The binder covers a surface near the C-terminus of the URA1 protein from Symbiodiniaceae: a helix, a histidine-bearing loop, a strand of alternating leucines and glutamates, and a short terminal helix. All structures and binding outcomes here are computational estimates, and none has been measured.

Target sequence: MASLAYADAMRDLKFNSCLETISENSELCLSTDCSDVSGESPKSFDAPEALLFFDWDDTLLPTSWISRQGWLNEDGGLDSVDEVSLTREQQVLLQELEVKVEQTLLTAMAYGRVVIVTNALEGWVETSCAAFLPGLRPLLDELDIVSARSTYESLGDASPTAWKRRAFADVIIAASDEMEDSRPNIVCVGDSMYEHAALSAAVRGMPSCRMKSLKLLEHPCIRQLIEEHDLLLQNFDQAVAHEDHLELEVSPEML

Starting minibinder, 64 residues: MNIVLIALVLAENLPPSDEDEWVTVTEEDLEELRRHGVDASQRIRLRIRRGPNGYIRITGPERR

Co-folded model of the target and the binder:
């Protein structure tokens, strides 16, 4: 059975074909009682208070897409904000992403404390936000932003994974006395396997915590990132509310 | 698509395992998903691993 539990290539193909047909019919399903269940989502408001970490690059900011437009210098920064000239199509895409990112962050803030943790140097989140996602600036001013690199590189740590691990550990320790739940609920959203491994290492001494790892695609194009935020918004309540460890690794087939 | 909800429902029928397993949606699974108000008609190809103590890992199919 295990070797053929999914000799189901035929079943997967039939299932995929069925889903494509029913996608056209899902509009009919939207007229049913599903909205009543969603409207009473006690899990959205009954979930334990969370500490939520977000990466910046390729998680909120479409950094790989920005790089392919030619706006970044050899160090990965901006030579001049004045030299960024957006076509209308680029502006529409960035505005669409901005709406989705704002919705994601506001949703996360309803569950608890949101901290942006990045391996970019201090200042990059703010400058790149002002250049590419300017409508988010007021929201970012209300969030904690930690540059793991700027904090730990000078202390002798040699690797980006170690920088993230220490940043997570320090924030979790500082927050743990303020959280009233004996089982801390910790959520991480990011595109790199290194940061999710770093979170796992940081919570290893906390066997009772509820760790949620939401791994996004690496190097997404801006449309993929928009679709990833739609997926996050559709899944966030269930992920945050889950009573034990949960790992979701997004793949292109989910988008 | 509410992938987490779908995976949690499907995982109830999986034994705990250290290996990722592809999950095929059965007619029984579809009926259960529909009773919970989940649109079970969408194409779903997931790898789900259910660990001890409620641990769950959800990924997409391997490429190639």
């Amino acid at each position: 059975m295990a070797s053929l539990a999914y000799a189901d290539a035929m079943r997967d193909l039939k299932f995929n074909s069925c889903l494509e047909t029913i996608s056209e019919n899902s509009e009919l399903c939207l007229s049913t009682d599903c909205s009543d269940v969603s409207g009473e989502s006690p899990k959205s408001f009954d979930a334990p208070e969370a500490l939520l970490f977000f990466d910046w690059d390729d998680t909120l900011l479409p950094t790989s897409w920005i790089s392919r437009q030619g706006w970044l210098n050899e160090d990965g920064g901006l030579d001049s904000v004045d030299e960024v000239s957006l076509t209308r199509e680029q502006q529409v895409l960035l505005q669409e992403l901005e709406v989705k990112v704002e919705q994601t962050l506001l949703t996360a803030m309803a569950y608890g404390r949101v901290v942006i943790v990045t391996n970019a140097l201090e200042g990059w989140v703010e400058t790149s936000c002002a250049a590419f996602l300017p409508g988010l600036r007021p929201l970012l001013d209300e969030l904690d932003i930690v540059s793991a690199r700027s904090t730990y590189e000078s202390l002798g740590d040699a690797s980006p994974t170690a920088w993230k691990r220490r940043a997570f550990a320090d924030v979790i320790i500082a927050a743990s006395d303020e959280m009233e739940d004996s089982r801390p609920n910790i959520v991480c959203v990011g595109d790199s396997m290194y940061e999710h491994a770093a979170l796992s290492a940081a919570v290893r001494g906390m066997p009772s915590c509820r760790m949620k790892s939401l791994k996004l695609l690496e190097h997404p194009c801006i449309r993929q990132l928009i679709e990833e935020h739609d997926l996050l918004l559709q899944n966030f309540d269930q992920a945050v509310a889950h009573e034990d460890h949960l790992e979701l690794e997004v793949s292109p087939e989910m988008l | 698509m509410n992938i987490v909800l779908i995976a949690l429902v499907l995982a109830e029928n999986l034994p705990p395992s250290d290996e990722d397993e592809w999950v095929t949606v059965t007619e029984e699974d579809l009926e259960e998903l529909r009773r919970h108000g989940v649109d079970a008609s969408q194409r779903i190809r997931l790898r789900i691993r259910r660990g001890p103590n409620g641990y769950i890992r959800i990924t997409g199919p391997e490429r190639r």

Residues numbered above 200 belong to the target, and the rest to the binder unless stated. The binder's first helix meets N235 and Q238, while its third strand pairs with the backbone from H245 to E249. Each variant is compared with its parent, the best design so far.

## Variant 1: L8Q, E12A

In the first helix, L8 grazes Q238 and H242, and E12 has no lasting target contact. Predicted affinity is higher, and this variant becomes the parent. The binder shifts, and Q8 hydrogen-bonds to H242. That polar pairing may help, but neither change is tested alone.

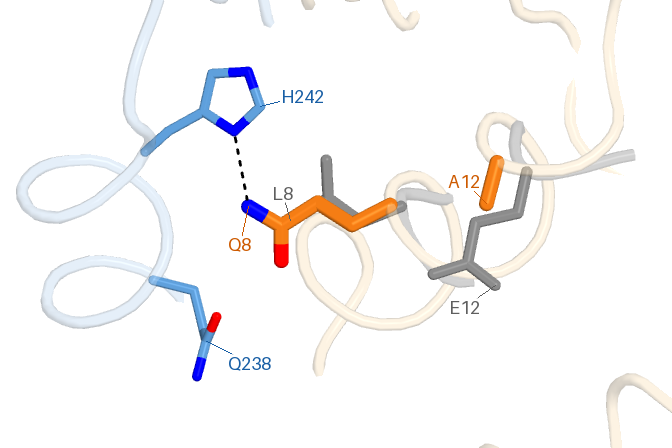
L8Q and E12A with target Q238 and H242; old side chains are gray, new ones orange and target residues blue. Each close-up shows one of several predicted models, with close polar atoms joined by dashes; a bond that most other predictions lack is treated as absent in the text.

## Variant 2: M1H, R57K

The backbone of M1 hydrogen-bonds to Q234 and N235, and R57, on the third strand, forms salt bridges with E247 and E249. The variant is inferior by the score. H1 keeps the backbone bonds, but K57 makes neither bridge, suggesting that positive charge alone cannot replace arginine's long, forked side chain.

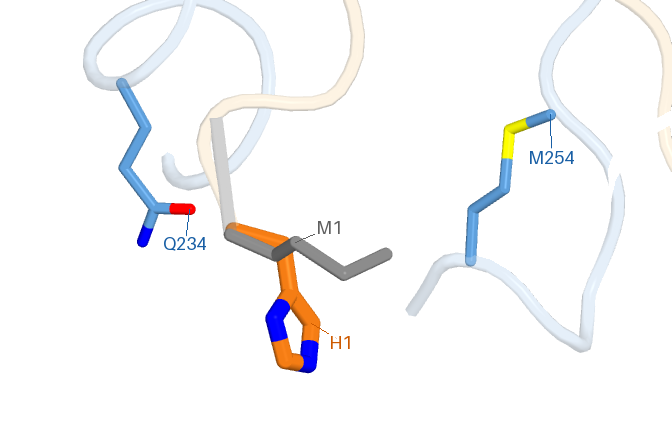
M1H with target Q234 and M254.

## Variant 3: R57E, T59Q, P61T

Along the third strand, R57 bridges both glutamates, T59 brushes E249 and M254, and P61 rests against E253 and M254. Predicted affinity is far lower. Q59 gains a hydrogen bond to E249, but E57 sits near the like-charged E247, Y55 loses that glutamate, and T61 hardly reaches the target. Charge repulsion probably contributes.

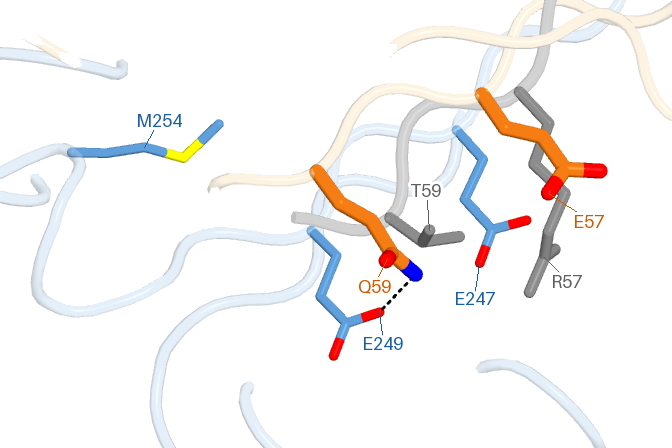
R57E and T59Q with target E247, E249 and M254, the old binder overlaid on the new pose.

## Variant 4: R57H, E62W

These changes replace the bridging arginine and E62, which has no steady partner on the target. The result is lower predicted affinity. H57 touches E247 and hydrogen-bonds to E249, while W62 stays unengaged. Shorter and mostly neutral, histidine probably cannot make up for the lost salt bridges.

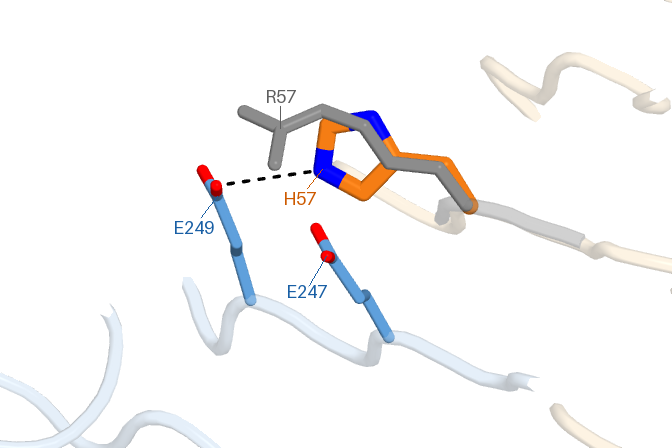
R57H with target E247 and E249.

## Variant 5: P61L

P61, late in the third strand, lies against E253 and M254. Leucine is superior by the score and is carried forward. L61 contacts M254, and a shift in pose brings I56 back against L246. The gain may reflect a better hydrophobic match to methionine, or a strand freed from proline's constraint.

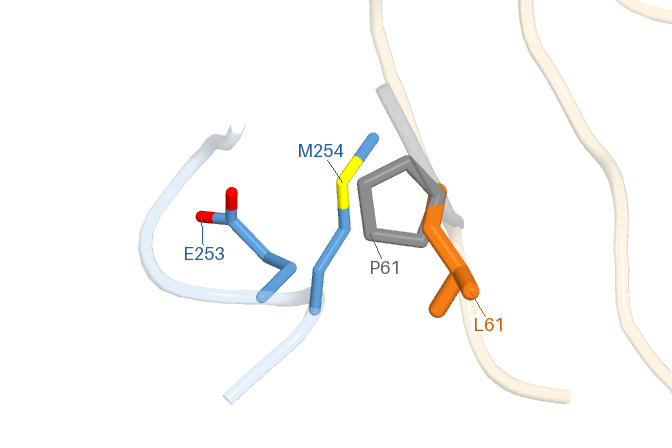
P61L with target E253 and M254, the old binder overlaid on the new pose.

## Variant 6: I58V, T59S

I58 pairs with the backbone of E247 and E249 and leans on L248, while T59 skims E249 and M254. Predicted affinity is about the same, so the parent stays. Both smaller residues keep these contacts, suggesting that the removed methyl groups contribute little.

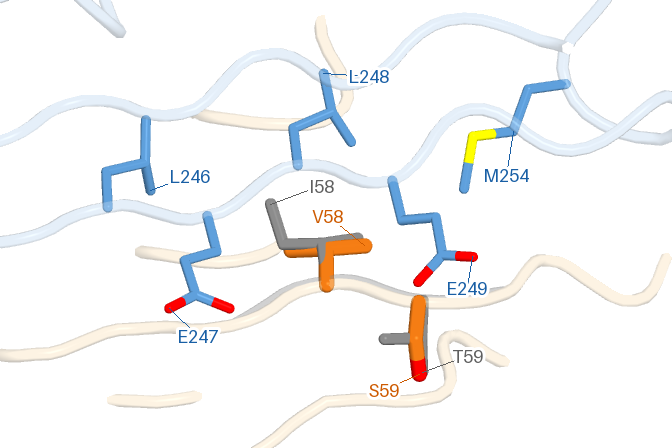
I58V and T59S with target L246 to E249 and M254.

## Variant 7: V4I, I48V, I56V

V4, in the first helix, nestles among N235, Q238, A239 and L246. I56 pairs with the target strand and touches H242 and L246, whereas I48, in the second strand, lies outside the interface. By the score, the variant ties with the parent, which is retained. I4 reaches L248 while V56 loses L246, possibly offsetting effects.

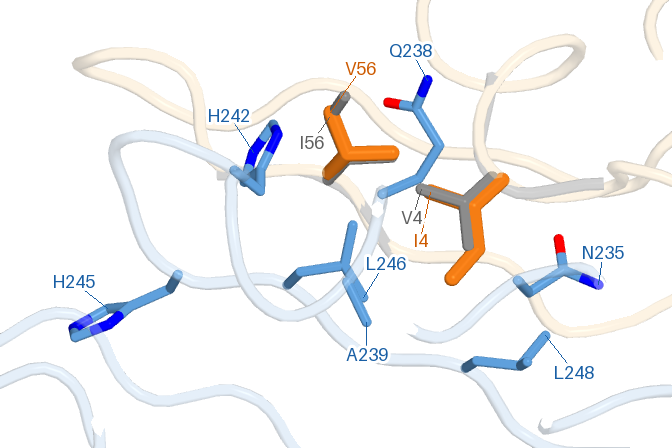
V4I and I56V with target N235, H242, L246 and L248.

## Variant 8: V4I

V4, lodged between the target's helix and L246, now changes alone. Predicted affinity is essentially unchanged, and the parent stands. Isoleucine keeps valine's contacts and adds L248, so the site appears to accommodate the extra carbon without rewarding it.

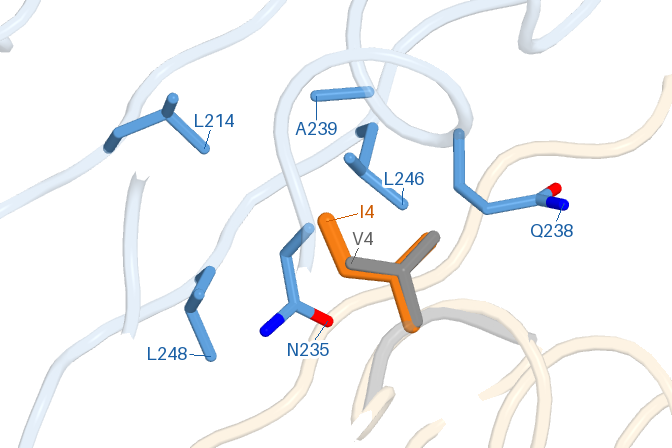
V4I with target N235, Q238, A239, L246 and L248.

## Variant 9: Q8K, H36Y, G60A

In the parent, Q8 hydrogen-bonds to Q238 and H242, G60 lightly meets S251 and M254, and H36, in the second helix, has no stable target contact. The variant scores level with the parent and is set aside. K8 bonds to Q238 and lies against H242, perhaps standing in for glutamine. Y36 and A60 add no contacts.

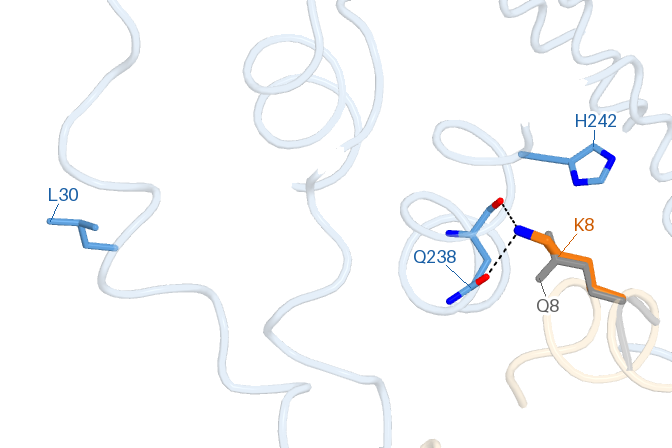
Q8K with target residues L30, Q238 and H242.

## Variant 10: N2H, Q8L, H36R

N2, just before the first helix, grazes Q234, N235 and Q238; Q8 bonds to Q238 and H242; H36 is off the interface. Predicted affinity holds steady, leaving the parent in place. L8 gives up glutamine's hydrogen bonds, while H2 gains one to the Q234 backbone. Either new contacts compensate or the Q8 bonds matter little.

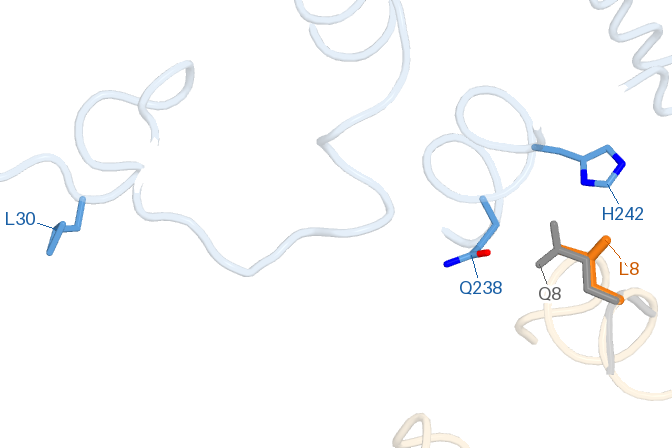
Q8L with target residues L30, Q238 and H242.

## Variant 11: V4I, R43T, I56V

V4 contacts the target's helix and L246, I56 touches H242 and L246, and the loop residue R43 has no persistent target contact. Predicted affinity is higher, and all three changes enter the parent. I4 and V56 keep their predecessors' contacts, while the binder shifts and I3 moves from L231 to L248. Because V4I and I56V bring no gain in variant 7, R43T may contribute indirectly, but the contacts do not explain how.

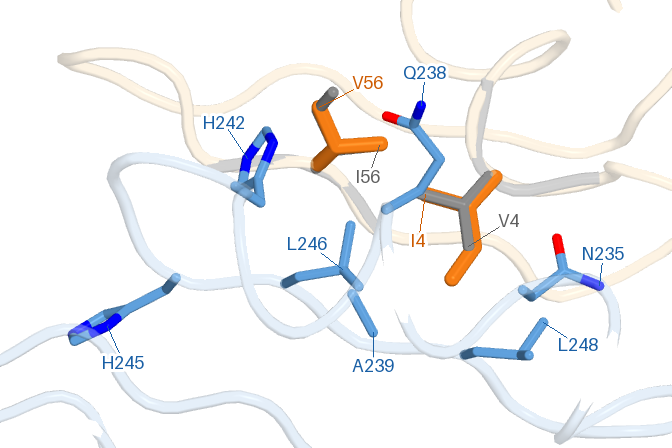
V4I and I56V with target N235, H242, L246 and L248.

## Variant 12: T59S

T59 makes only glancing contact with E249 and M254. The score shows no clear difference, and threonine is kept. Serine touches the same residues just as lightly, consistent with a peripheral role for this side chain.

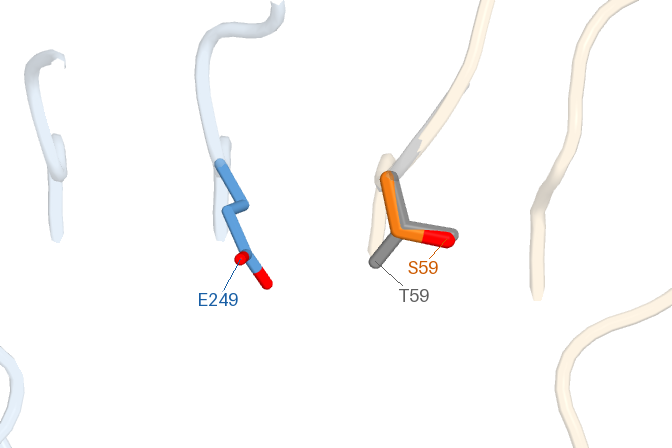
T59S with target E249.

## Variant 13: N2R, V56I, I58V

N2 brushes the target's helix, V56 meets H242 and L246, and I58 meets L248. With similar predicted affinity, the variant does not replace the parent. R2 adds a salt bridge to D237 and a bond to the Q234 backbone, without net benefit. Both strand positions keep their contacts, suggesting that each accepts valine or isoleucine.

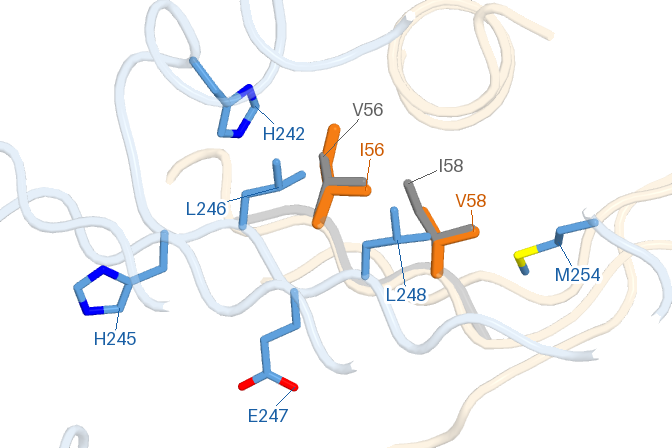
V56I and I58V with target H242, H245 to L248 and M254.

## Variant 14: D29H, I44L, T59S

D29 in the second helix and I44 in the second strand lie outside the interface, and T59 is at its fringe near E249 and M254. The variant is comparable by the score and is not adopted. H29 and L44 remain unengaged and S59 marginal, which likely explains the tie.

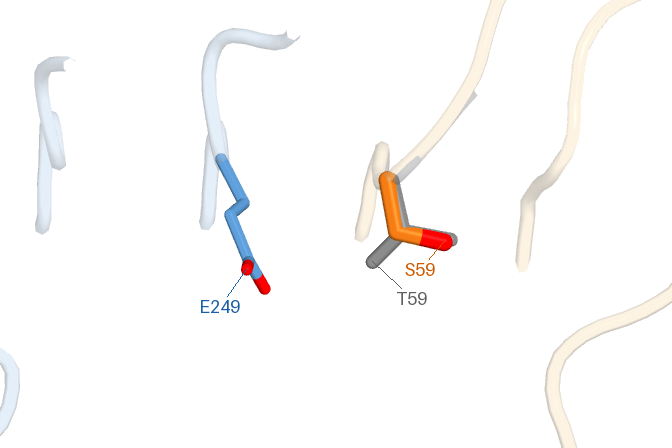
T59S beside target E249.

## Variant 15: I4P, L5K

I4 hydrogen-bonds to N235 through its backbone and fits between the target's helix and L246, while L5 rests on Q238. By the score, the variant is far inferior. P4 loses the bond and the L246 contact, K5 scarcely meets Q238, and M1 loses its backbone bonds. Proline lacks an amide hydrogen to donate, which probably disrupts this anchor, although L5K may share responsibility.

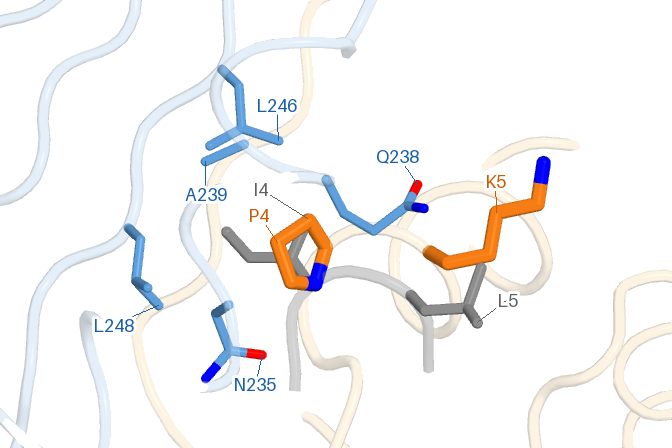
I4P and L5K with target N235, Q238, A239, L246 and L248.

## Variant 16: I3V

I3, at the start of the first helix, bonds to N235 through its backbone and contacts L248 and M254. Predicted affinity is little altered, and the parent remains. V3 loses L248 but keeps N235 and M254, which appears sufficient.

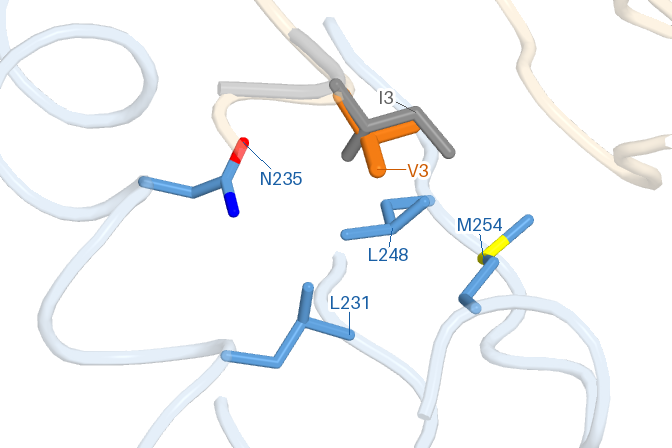
I3V with target L231, N235, L248 and M254.

## Final design and target preferences

Variant 11 is the best design, with a confidently modelled interface and far higher predicted affinity than the start. It carries V4I, L8Q, E12A, R43T, I56V and P61L.

Final sequence: MNIILIAQVLAANLPPSDEDEWVTVTEEDLEELRRHGVDASQTIRLRIRRGPNGYVRITGLERR

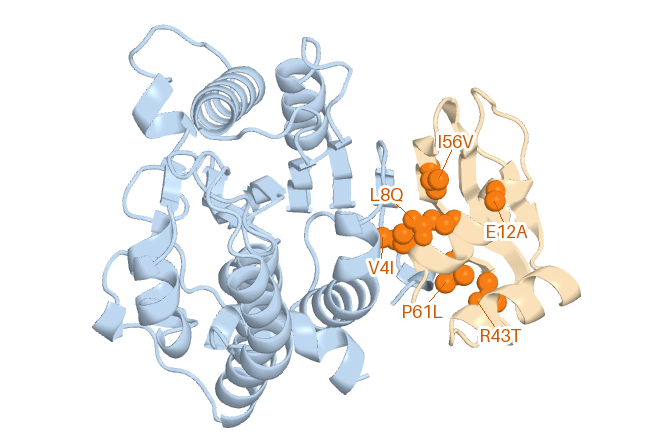
The final complex, with the target pale blue, the binder pale orange and side chains that differ from the start as orange spheres.

The predictions favor a binder with two anchors. In the first, the backbone at positions 1, 3 and 4 hydrogen-bonds to N235, with valine or isoleucine at 3 and 4 and L5 against Q238. Glutamine at 8 suits H242 but appears replaceable.

The second is a strand paired with the target's own and matching its alternating chemistry. Valine or isoleucine at 56 and 58 faces L246 and L248, Y55 meets H245 and E247, and arginine at 57 bridges E247 and E249. Leucine at 61, against M254, is the only change that raises predicted affinity when tested alone.

The predictions argue against replacing R57, especially with an acid, and against proline at 4, though each was tested only alongside other changes.